The target is a bacterial arsenate reductase, with the sequence: MSNVTIYHNPGCGTSRNTLALIRNAGIDPTIIEYLQTPPSREVLSGLIKHAGLSVRQALREKETLYKELELGKATLTDDQLLDAMEEHPILINRPFVVTPLGVALCRPSELVLDILPEPQQGPFSKEDGEAVIDEQGRRLG

The starting binder is a nanobody of 115 residues, with the sequence: QLQLVESGGGLVQAGGSMRLSCAASRNVAYYDMGWHRQAPGKQRELVAKIRRGRTDYADSVKGRFTISRDNTKNTVYLQMNSLKVEDTAVYYCAAYNRILREYYWGQGTQVTVSS

Predicted structure:
């Protein structure tokens, strides 16, 4: 029994490729669209900790809001960064994936392969054509 | 560096109206914006604030003053109606960054209400 959850943004190519890799393992994951149903502060903190990340590493720096709120200041505490992500879920980097084997922020998408409990069922290419899994099920690159 | 520049102040007769503007040097949609005032010999006091769509007013100005914002122009307004002599003060625009827990202030604009 594979219990896989993805914190998904369908507008994000990395998130979509990650979801497709999960499905290519024959897994039907629980999909949480975190912009619609944001994780609680406690859940978010747990995702970050178990992924082995700093809070700042979970922050999406490409967002315009990152600059507007001046989140780049090094003196900001973890609590201040969590406040920002809780108030503005778009600032949460994506996709986080939770499996029985661990938690990862899957950027790039193929990092999900390190925590999936089932093998890939066939070859796989990203939406842009980048090959990830060959005909023998081996991870490319 | 966020800069705030107030305008629209001046002399007005009691019972009159005046509109203050505060131009921000960059996008302030996610800041708590407000107006404060300081009368001669008194401490600076909050007059009005706007956070997202929520507004709060000092009791002394409720029903007479309206704060609003136009995010397309990075501008905050204070519409002041039914002005009283006790409204005479320097009015300051303030932006509060809730994440940094820091205020940015304008230079102030004088409002003088004559009887």
């Amino acid at each position: 029994m594979s219990n896989v959850t993805i914190y998904h943004n369908p507008g994000c190519g990395t998130s979509r490729n990650t979801l497709a890799l999960i499905r290519n393992a024959g897994i039907d994951p629980t999909i949480i669209e975190y912009l619609q149903t944001p994780p609680s502060r406690e859940v978010l903190s747990g995702l970050i900790k178990h992924a082995g990340l700093s809070v700042r590493q979970a922050l999406r720096e490409k967002e315009t809001l990152y600059k507007e709120l001046e989140l780049g200041k090094a003196t900001l505490t973890d609590d201040q960064l969590l406040d920002a992500m809780e108030e503005h879920p778009i600032l949460i980097n994506r996709p986080f994936v939770v499996t029985p084997l661990g938690v990862a922020l899957c950027r790039p998408s193929e990092l999900v392969l390190d925590i999936l409990p089932e093998p890939q069922q066939g070859p796989f290419s990203k939406e842009d054509g980048e090959a990830v899994i060959d005909e023998q099920g081996r991870r490319l690159g | 560096q966020l800069q705030l520049v107030e305008s629209g102040g001046g002399l007005v007769q009691a019972g009159g109206s005046m509109r203050l503007s505060c131009a921000a040097s960059r996008n302030v949609a996610y800041y708590d914006m407000g107006w404060h005032r300081q009368a001669p010999g008194k401490q600076r006091e909050l007059v009005a604030k706007i956070r997202r769509g929520r507004t709060d007013y000092a009791d002394s100005v409720k029903g007479r003053f309206t704060i609003s914002r136009d995010n397309t122009k990075n501008t905050v307004y204070l519409q002041m109606n039914s002005l009283k002599v006790e409204d005479t003060a320097v009015y300051y625009c303030a932006a509060y960054n809730r994440i940094l827990r820091e205020y940015y202030w304008g230079q102030g604009t004088q409002v003088t209400v004559s009887s």

The site is largely helical and mixes acidic and hydrophobic surface. The target's Glu68, Glu70, Asp83 and Glu87 lie among Leu65, Leu69, Leu71, Leu76 and Ala84, together with Lys73, Gln80 and His88. In the starting complex, the nanobody's CDR1 loop meets target Glu68 and Glu70, CDR2 reaches Glu87, and CDR3 covers much of the surface between them. Numbering runs sequentially along each chain and follows no antibody scheme.

All structures and binding outcomes described here are computed predictions, not measurements. Each design is compared with the parent, the best design up to that point.

The variant with lysine in place of Arg26 shows reduced predicted binding to the target. In the parent, this CDR1 arginine forms a salt bridge with target Glu70 and a hydrogen bond to the backbone of Glu68. Lysine keeps the charge but may be less able to serve both partners at once, although the variant yields no reliable structure in which to check this.

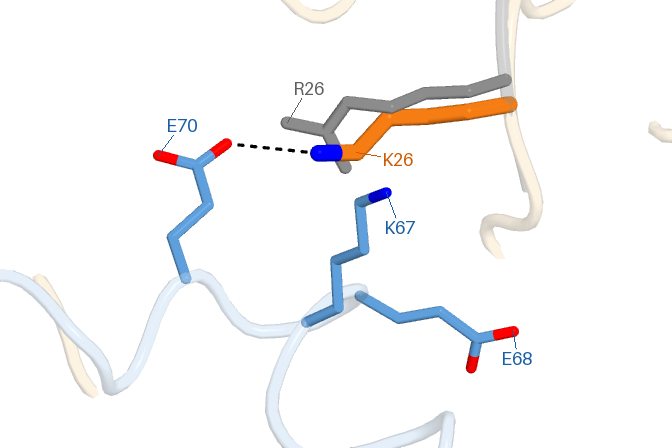
Lysine (orange) in place of the binder's Arg26 (gray), with target Lys67, Glu68 and Glu70 (blue). Each close-up shows one of several predicted models, with close polar atoms joined by dashes; a bond that most other predictions lack is treated as absent in the text.

With methionine in place of Arg98 and leucine in place of Tyr104, the modelled interaction is undermined. The original CDR3 residues both engage target carboxylates, Arg98 through a salt bridge with Glu87 and Tyr104 through a hydrogen bond to Glu70. Neither nonpolar replacement can do the same, but the new binding mode is uncertain and their effects cannot be separated.

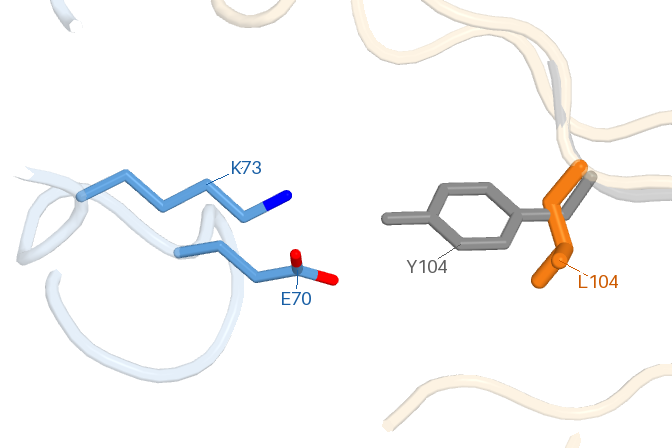
Leucine in place of Tyr104, with target Glu70 and Lys73.

Placing arginine at Tyr30 and asparagine at Arg98 greatly weakens predicted affinity. Tyr30, in CDR1, rests against target Leu65 and His88. Putting a charge on that patch while removing the one that pairs with target Glu87 plausibly harms two parts of the interface, though the complex cannot be modelled with confidence.

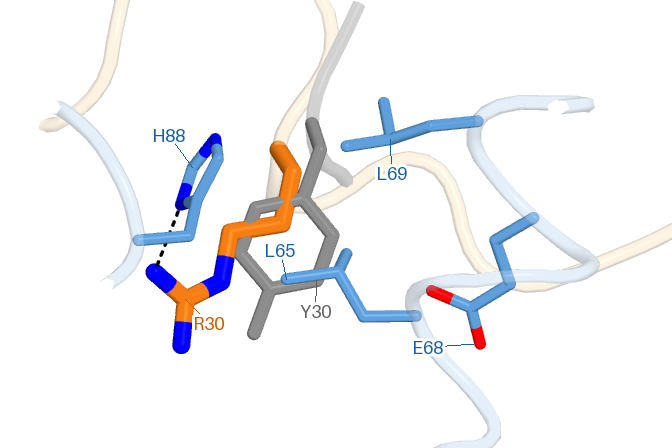
Arginine in place of Tyr30, with target Leu65, Glu68, Leu69 and His88.

If the binder carries asparagine in place of Tyr31, its complex with the target is expected to form less readily. This CDR1 tyrosine makes hydrogen bonds to target Glu70 and the backbone of Glu68. No dependable structure emerges for the variant, but asparagine, though polar, is probably too short to stand in.

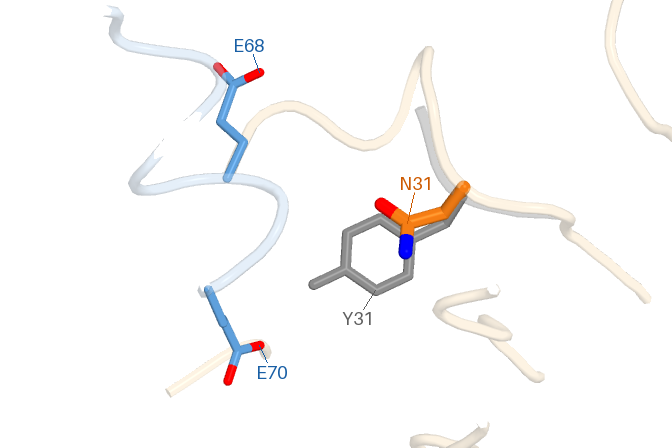
Asparagine in place of Tyr31, with target Glu68 and Glu70.

The variant with tyrosine in place of Arg51 and lysine in place of Tyr104 shows improved predicted binding. In CDR2, Arg51 only grazes target Glu87, whereas Tyr51 forms a hydrogen bond to it. Lys104 keeps just a marginal contact with target Glu70, where the tyrosine had a hydrogen bond. The binder also loses the hydrogen bonds from Arg26 to target Glu68 and from Tyr31 to target Glu70, along with the Arg98 salt bridge. The new bond may contribute, but the contacts alone do not explain the gain. This design becomes the parent.

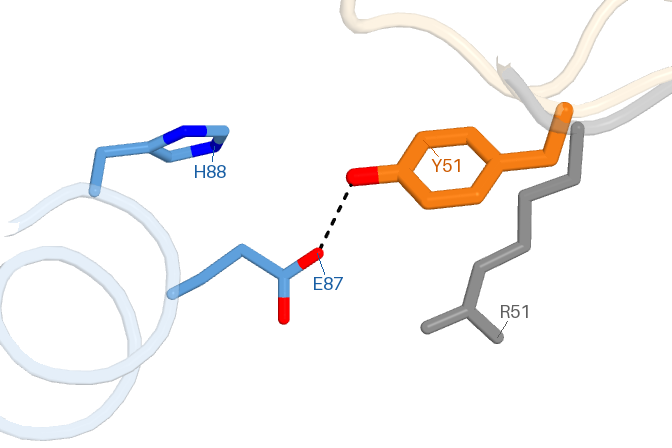
Tyrosine in place of Arg51, with target Glu87 and His88.

With phenylalanine in place of Tyr30 and threonine in place of Lys104, the modelled interaction is essentially undisturbed. Phenylalanine covers target Leu65 and His88 as tyrosine does, suggesting that the hydroxyl is dispensable. Thr104 gives up an already faint contact with target Glu70, and the binder's Arg26 regains its backbone hydrogen bond. The parent is retained.

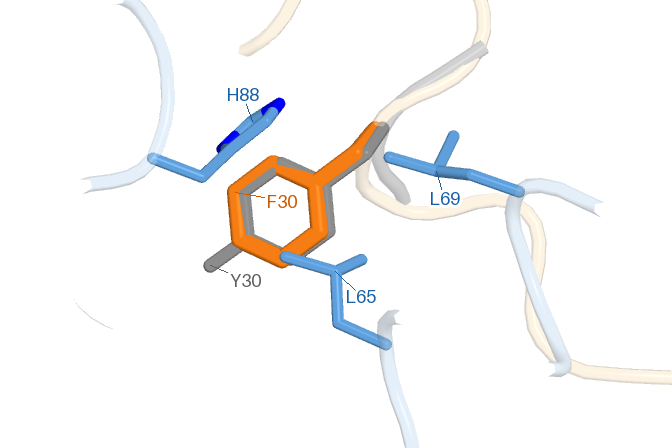
Phenylalanine in place of Tyr30, with target Leu65, Leu69 and His88.

Asparagine in place of Tyr31, now made in the current parent, greatly weakens predicted affinity. Here the tyrosine holds only its hydrogen bond to the backbone of target Glu68, and the variant again cannot be placed reliably. The loss in both backgrounds suggests that the reach or bulk of tyrosine matters even without a bond to target Glu70.

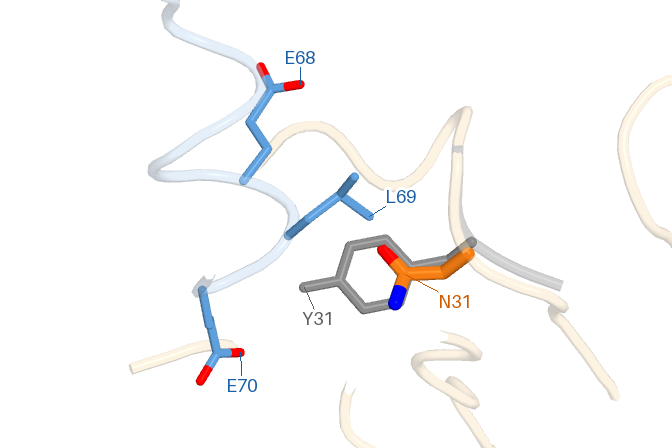
Asparagine in place of Tyr31, with target Glu68, Leu69 and Glu70.

If the binder carries arginine in place of Glu102, the complex is expected to form less readily. This CDR3 glutamate makes a salt bridge with target Lys73, whereas arginine finds no lasting partner. Acidic as the site is, this position faces a positive charge, which probably explains the cost of the reversal.

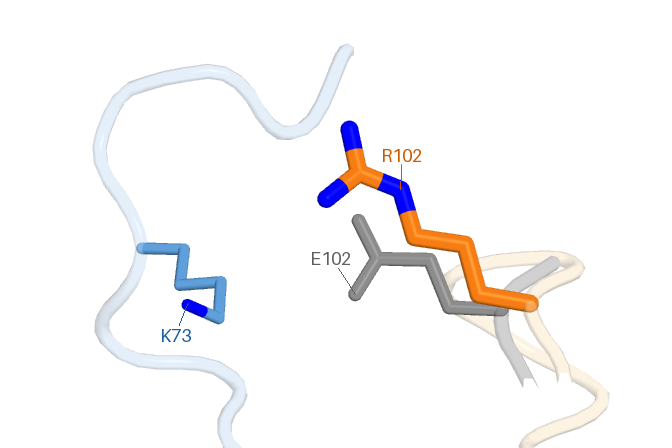
Arginine in place of Glu102, with target Lys73.

The variant with leucine in place of Arg26 and valine in place of Tyr30 shows roughly unchanged predicted binding. In this parent Arg26 merely brushes target Lys67 and Glu70, so little may be lost when leucine fails to engage them. Valine stays against target Leu65 and exchanges His88 for Leu69, preserving a hydrophobic contact. Neither replacement is carried forward.

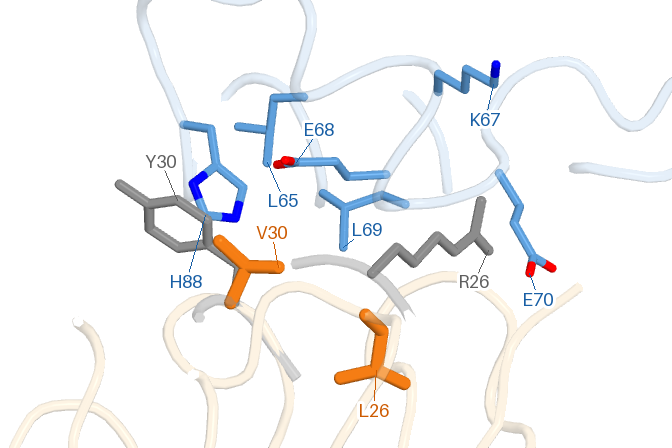
Valine in place of Tyr30 and leucine in place of Arg26, with target Leu65, Lys67, Glu68, Leu69, Glu70 and His88.

With valine in place of Leu100, the modelled interaction is reinforced. Both side chains lie against target Glu70, Lys73 and Leu76, so the differences appear elsewhere. The binder's Arg26 recovers its hydrogen bond to the backbone of target Glu68, and Arg101 settles against target Gln80, although Glu102 comes near the like charge of target Glu70. The smaller, β-branched residue may let CDR3 seat better. This design becomes the parent.

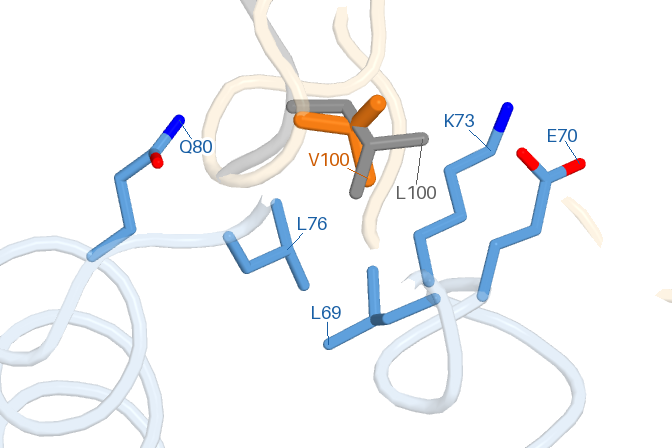
Valine in place of Leu100, with target Leu69, Glu70, Lys73, Leu76 and Gln80.

Lysine in place of Arg26, together with serine in place of Asn97, greatly weakens predicted affinity. In this parent Arg26 engages both Glu68 and Glu70 of the target, while Asn97 in CDR3 makes a hydrogen bond to the backbone of target Leu69. The shorter replacements may miss these partners, but there is no trustworthy structure, and the share due to serine is unknown.

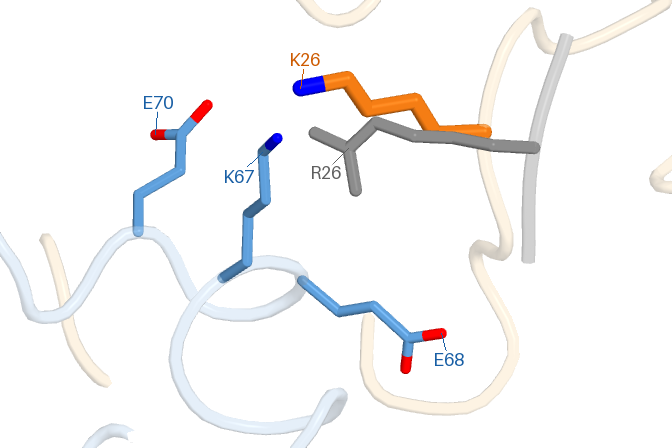
Lysine in place of Arg26, with target Lys67, Glu68 and Glu70.

If the binder carries leucine in place of Val100 and lysine in place of Arg101, the complex is expected to form less readily. Leucine touches the same target residues as valine. Arg101 lies along target Gln80 and forms a salt bridge with Asp83, and lysine sustains neither contact despite its charge. Since leucine is already the poorer choice at position 100, the loss cannot be assigned to lysine alone.

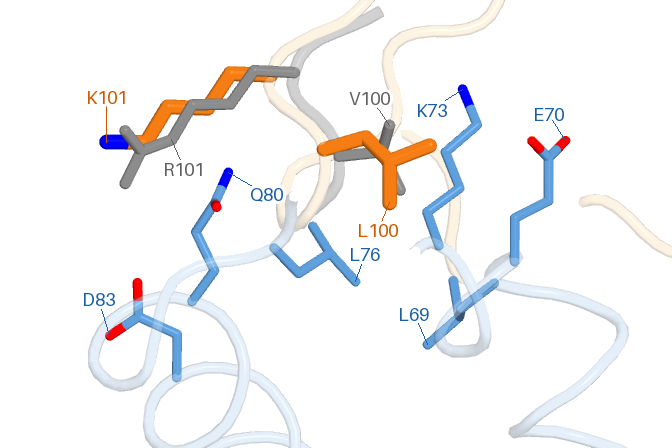
Leucine in place of Val100 and lysine in place of Arg101, with target Leu69, Glu70, Lys73, Leu76, Gln80 and Asp83.

The variant with serine in place of Arg101 shows reduced predicted binding. Serine hardly reaches target Gln80 and has no charge to offer Asp83, and the neighbouring Val100 loses its contact with target Glu70. This single replacement suggests that the length and charge of arginine help hold this part of CDR3 against the target.

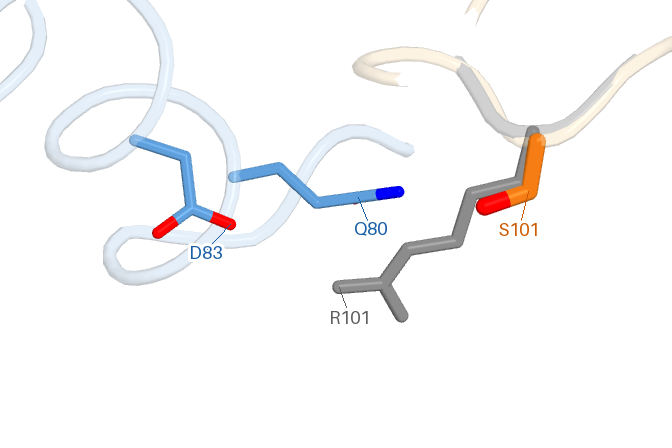
Serine in place of Arg101, with target Gln80 and Asp83.

With arginine in place of Val100, the modelled interaction is undermined. Arginine keeps the contacts with target Glu70, Lys73 and Leu76, and even adds a salt bridge to Glu70 and a hydrogen bond to its backbone. The binder's Glu102 also ceases to crowd that glutamate, but Arg26 loses its hydrogen bond to target Glu68. The local contacts do not account for the result; as with leucine, a larger residue may disturb how the loops sit.

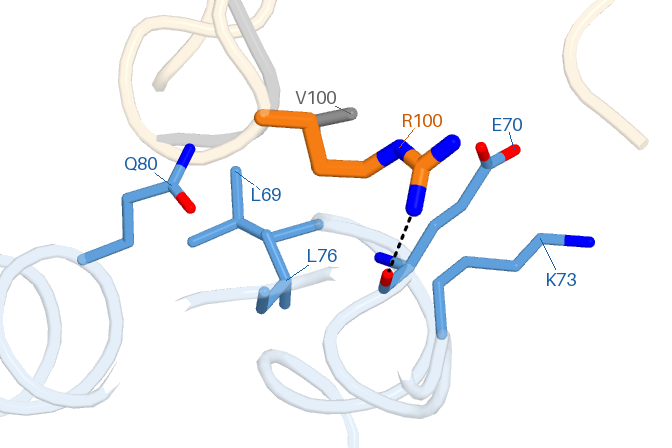
Arginine in place of Val100, with target Leu69, Glu70, Lys73, Leu76 and Gln80.

Asparagine in place of Arg26, together with aspartate in place of Lys104, greatly weakens predicted affinity. In this parent both basic residues form salt bridges with target Glu70. Asn26 only rests against target Glu68, without the backbone hydrogen bond, and Asp104 sets a negative charge beside Glu70. The binder's Asn27 also loses its hold on target Glu68. Trading attraction for repulsion is the likely cause, and added packing of Arg52 against target Glu87 does not make up for it.

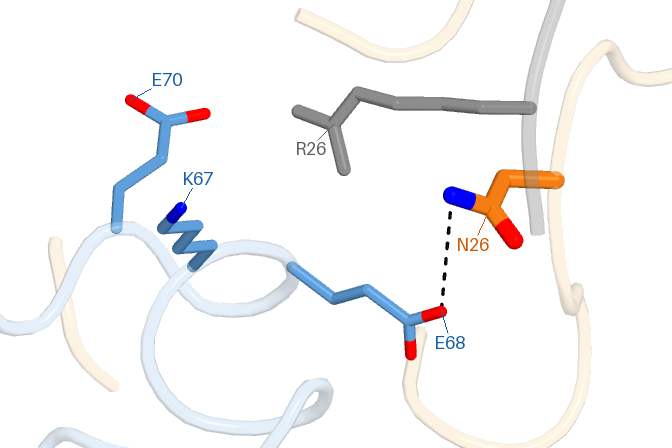
Asparagine in place of Arg26, with target Lys67, Glu68 and Glu70.

If the binder carries phenylalanine in place of Ile99, the complex is expected to form more readily. Isoleucine at this CDR3 position contacts target Leu71, Gln80, Asp83 and Ala84. The ring gives up packing against the first two but reaches Leu69, Glu87 and His88, while the backbone hydrogen bond to Gln80 persists. The binder's Tyr51 also gains packing against target Glu87. A broad aromatic side chain appears to fill this helical surface better, and the design becomes the parent.

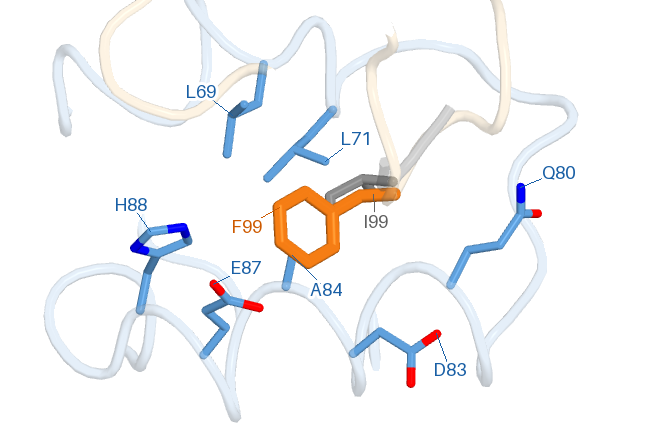
Phenylalanine in place of Ile99, with target Leu69, Leu71, Gln80, Asp83, Ala84, Glu87 and His88.

The variant with arginine in place of Tyr30 and leucine in place of Arg101 shows sharply reduced predicted binding. Arg30 still lies against target Leu65 and His88, but brings a charge to a patch that seems to prefer uncharged partners. Leu101 loses the salt bridge with target Asp83 and scarcely meets Gln80, and the binder's Asn27 loses its hydrogen bond to target Glu68. Both replacements may contribute, and neither is kept.

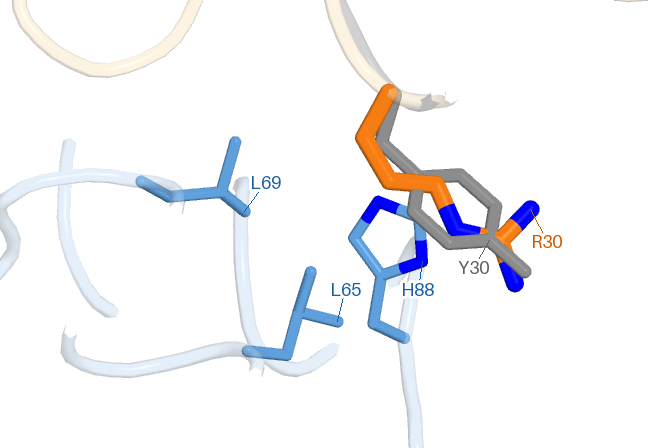
Arginine in place of Tyr30, with target Leu65, Leu69 and His88.

The best design overall has tyrosine in place of Arg51, phenylalanine in place of Ile99, valine in place of Leu100 and lysine in place of Tyr104. Its predicted binding is far better than that of the start, and its interface is modelled with moderate confidence. Its sequence is: QLQLVESGGGLVQAGGSMRLSCAASRNVAYYDMGWHRQAPGKQRELVAKIYRGRTDYADSVKGRFTISRDNTKNTVYLQMNSLKVEDTAVYYCAAYNRFVREYKWGQGTQVTVSS

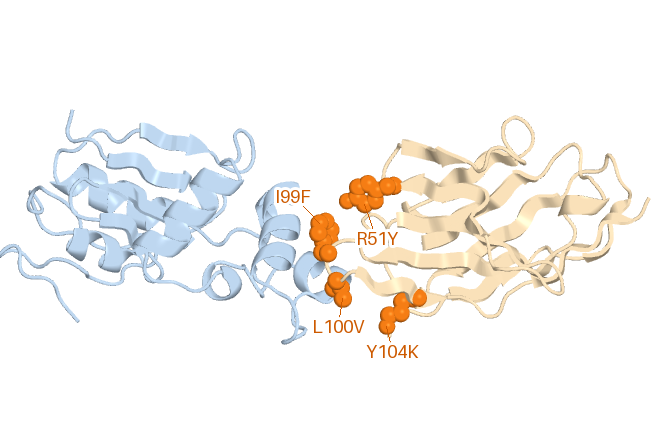
The whole final complex, with the target in pale blue, the binder in pale orange and the side chains that differ from the start as orange spheres.

For this target, the predictions favor a closely fitted hydrophobic centre in CDR3, surrounded by polar residues matched to their local partners. The centre is best served by an aromatic ring at binder position 99, spanning target Leu69, Ala84 and His88, and a compact valine at 100. Around it, the binder's Arg101 pairs with target Asp83 and Glu102 with target Lys73, Asn97 bonds to the backbone of target Leu69, and Tyr51, Arg52 and Arg98 converge on target Glu87.

In CDR1, the predictions favor tyrosine at 31 and arginine over lysine at 26, both directed at the backbone of target Glu68, a residue that the binder's Asn27 also engages. Leucine is tolerated at 26 in a paired replacement, made where the arginine is barely engaged. Position 30 appears to accept aromatic or aliphatic side chains. The case for Lys104 is less clear, since it is never tested alone and ends up near the like charge of target Lys73.

The changes to avoid are shortening binder residues 31 or 101, enlarging 100 and reversing the charge at 102. On the evidence of paired replacements, arginine at 30, aspartate at 104 and loss of Arg98 are also disfavored. Although the site is acidic, an extra positive charge or salt bridge does not by itself improve predicted binding.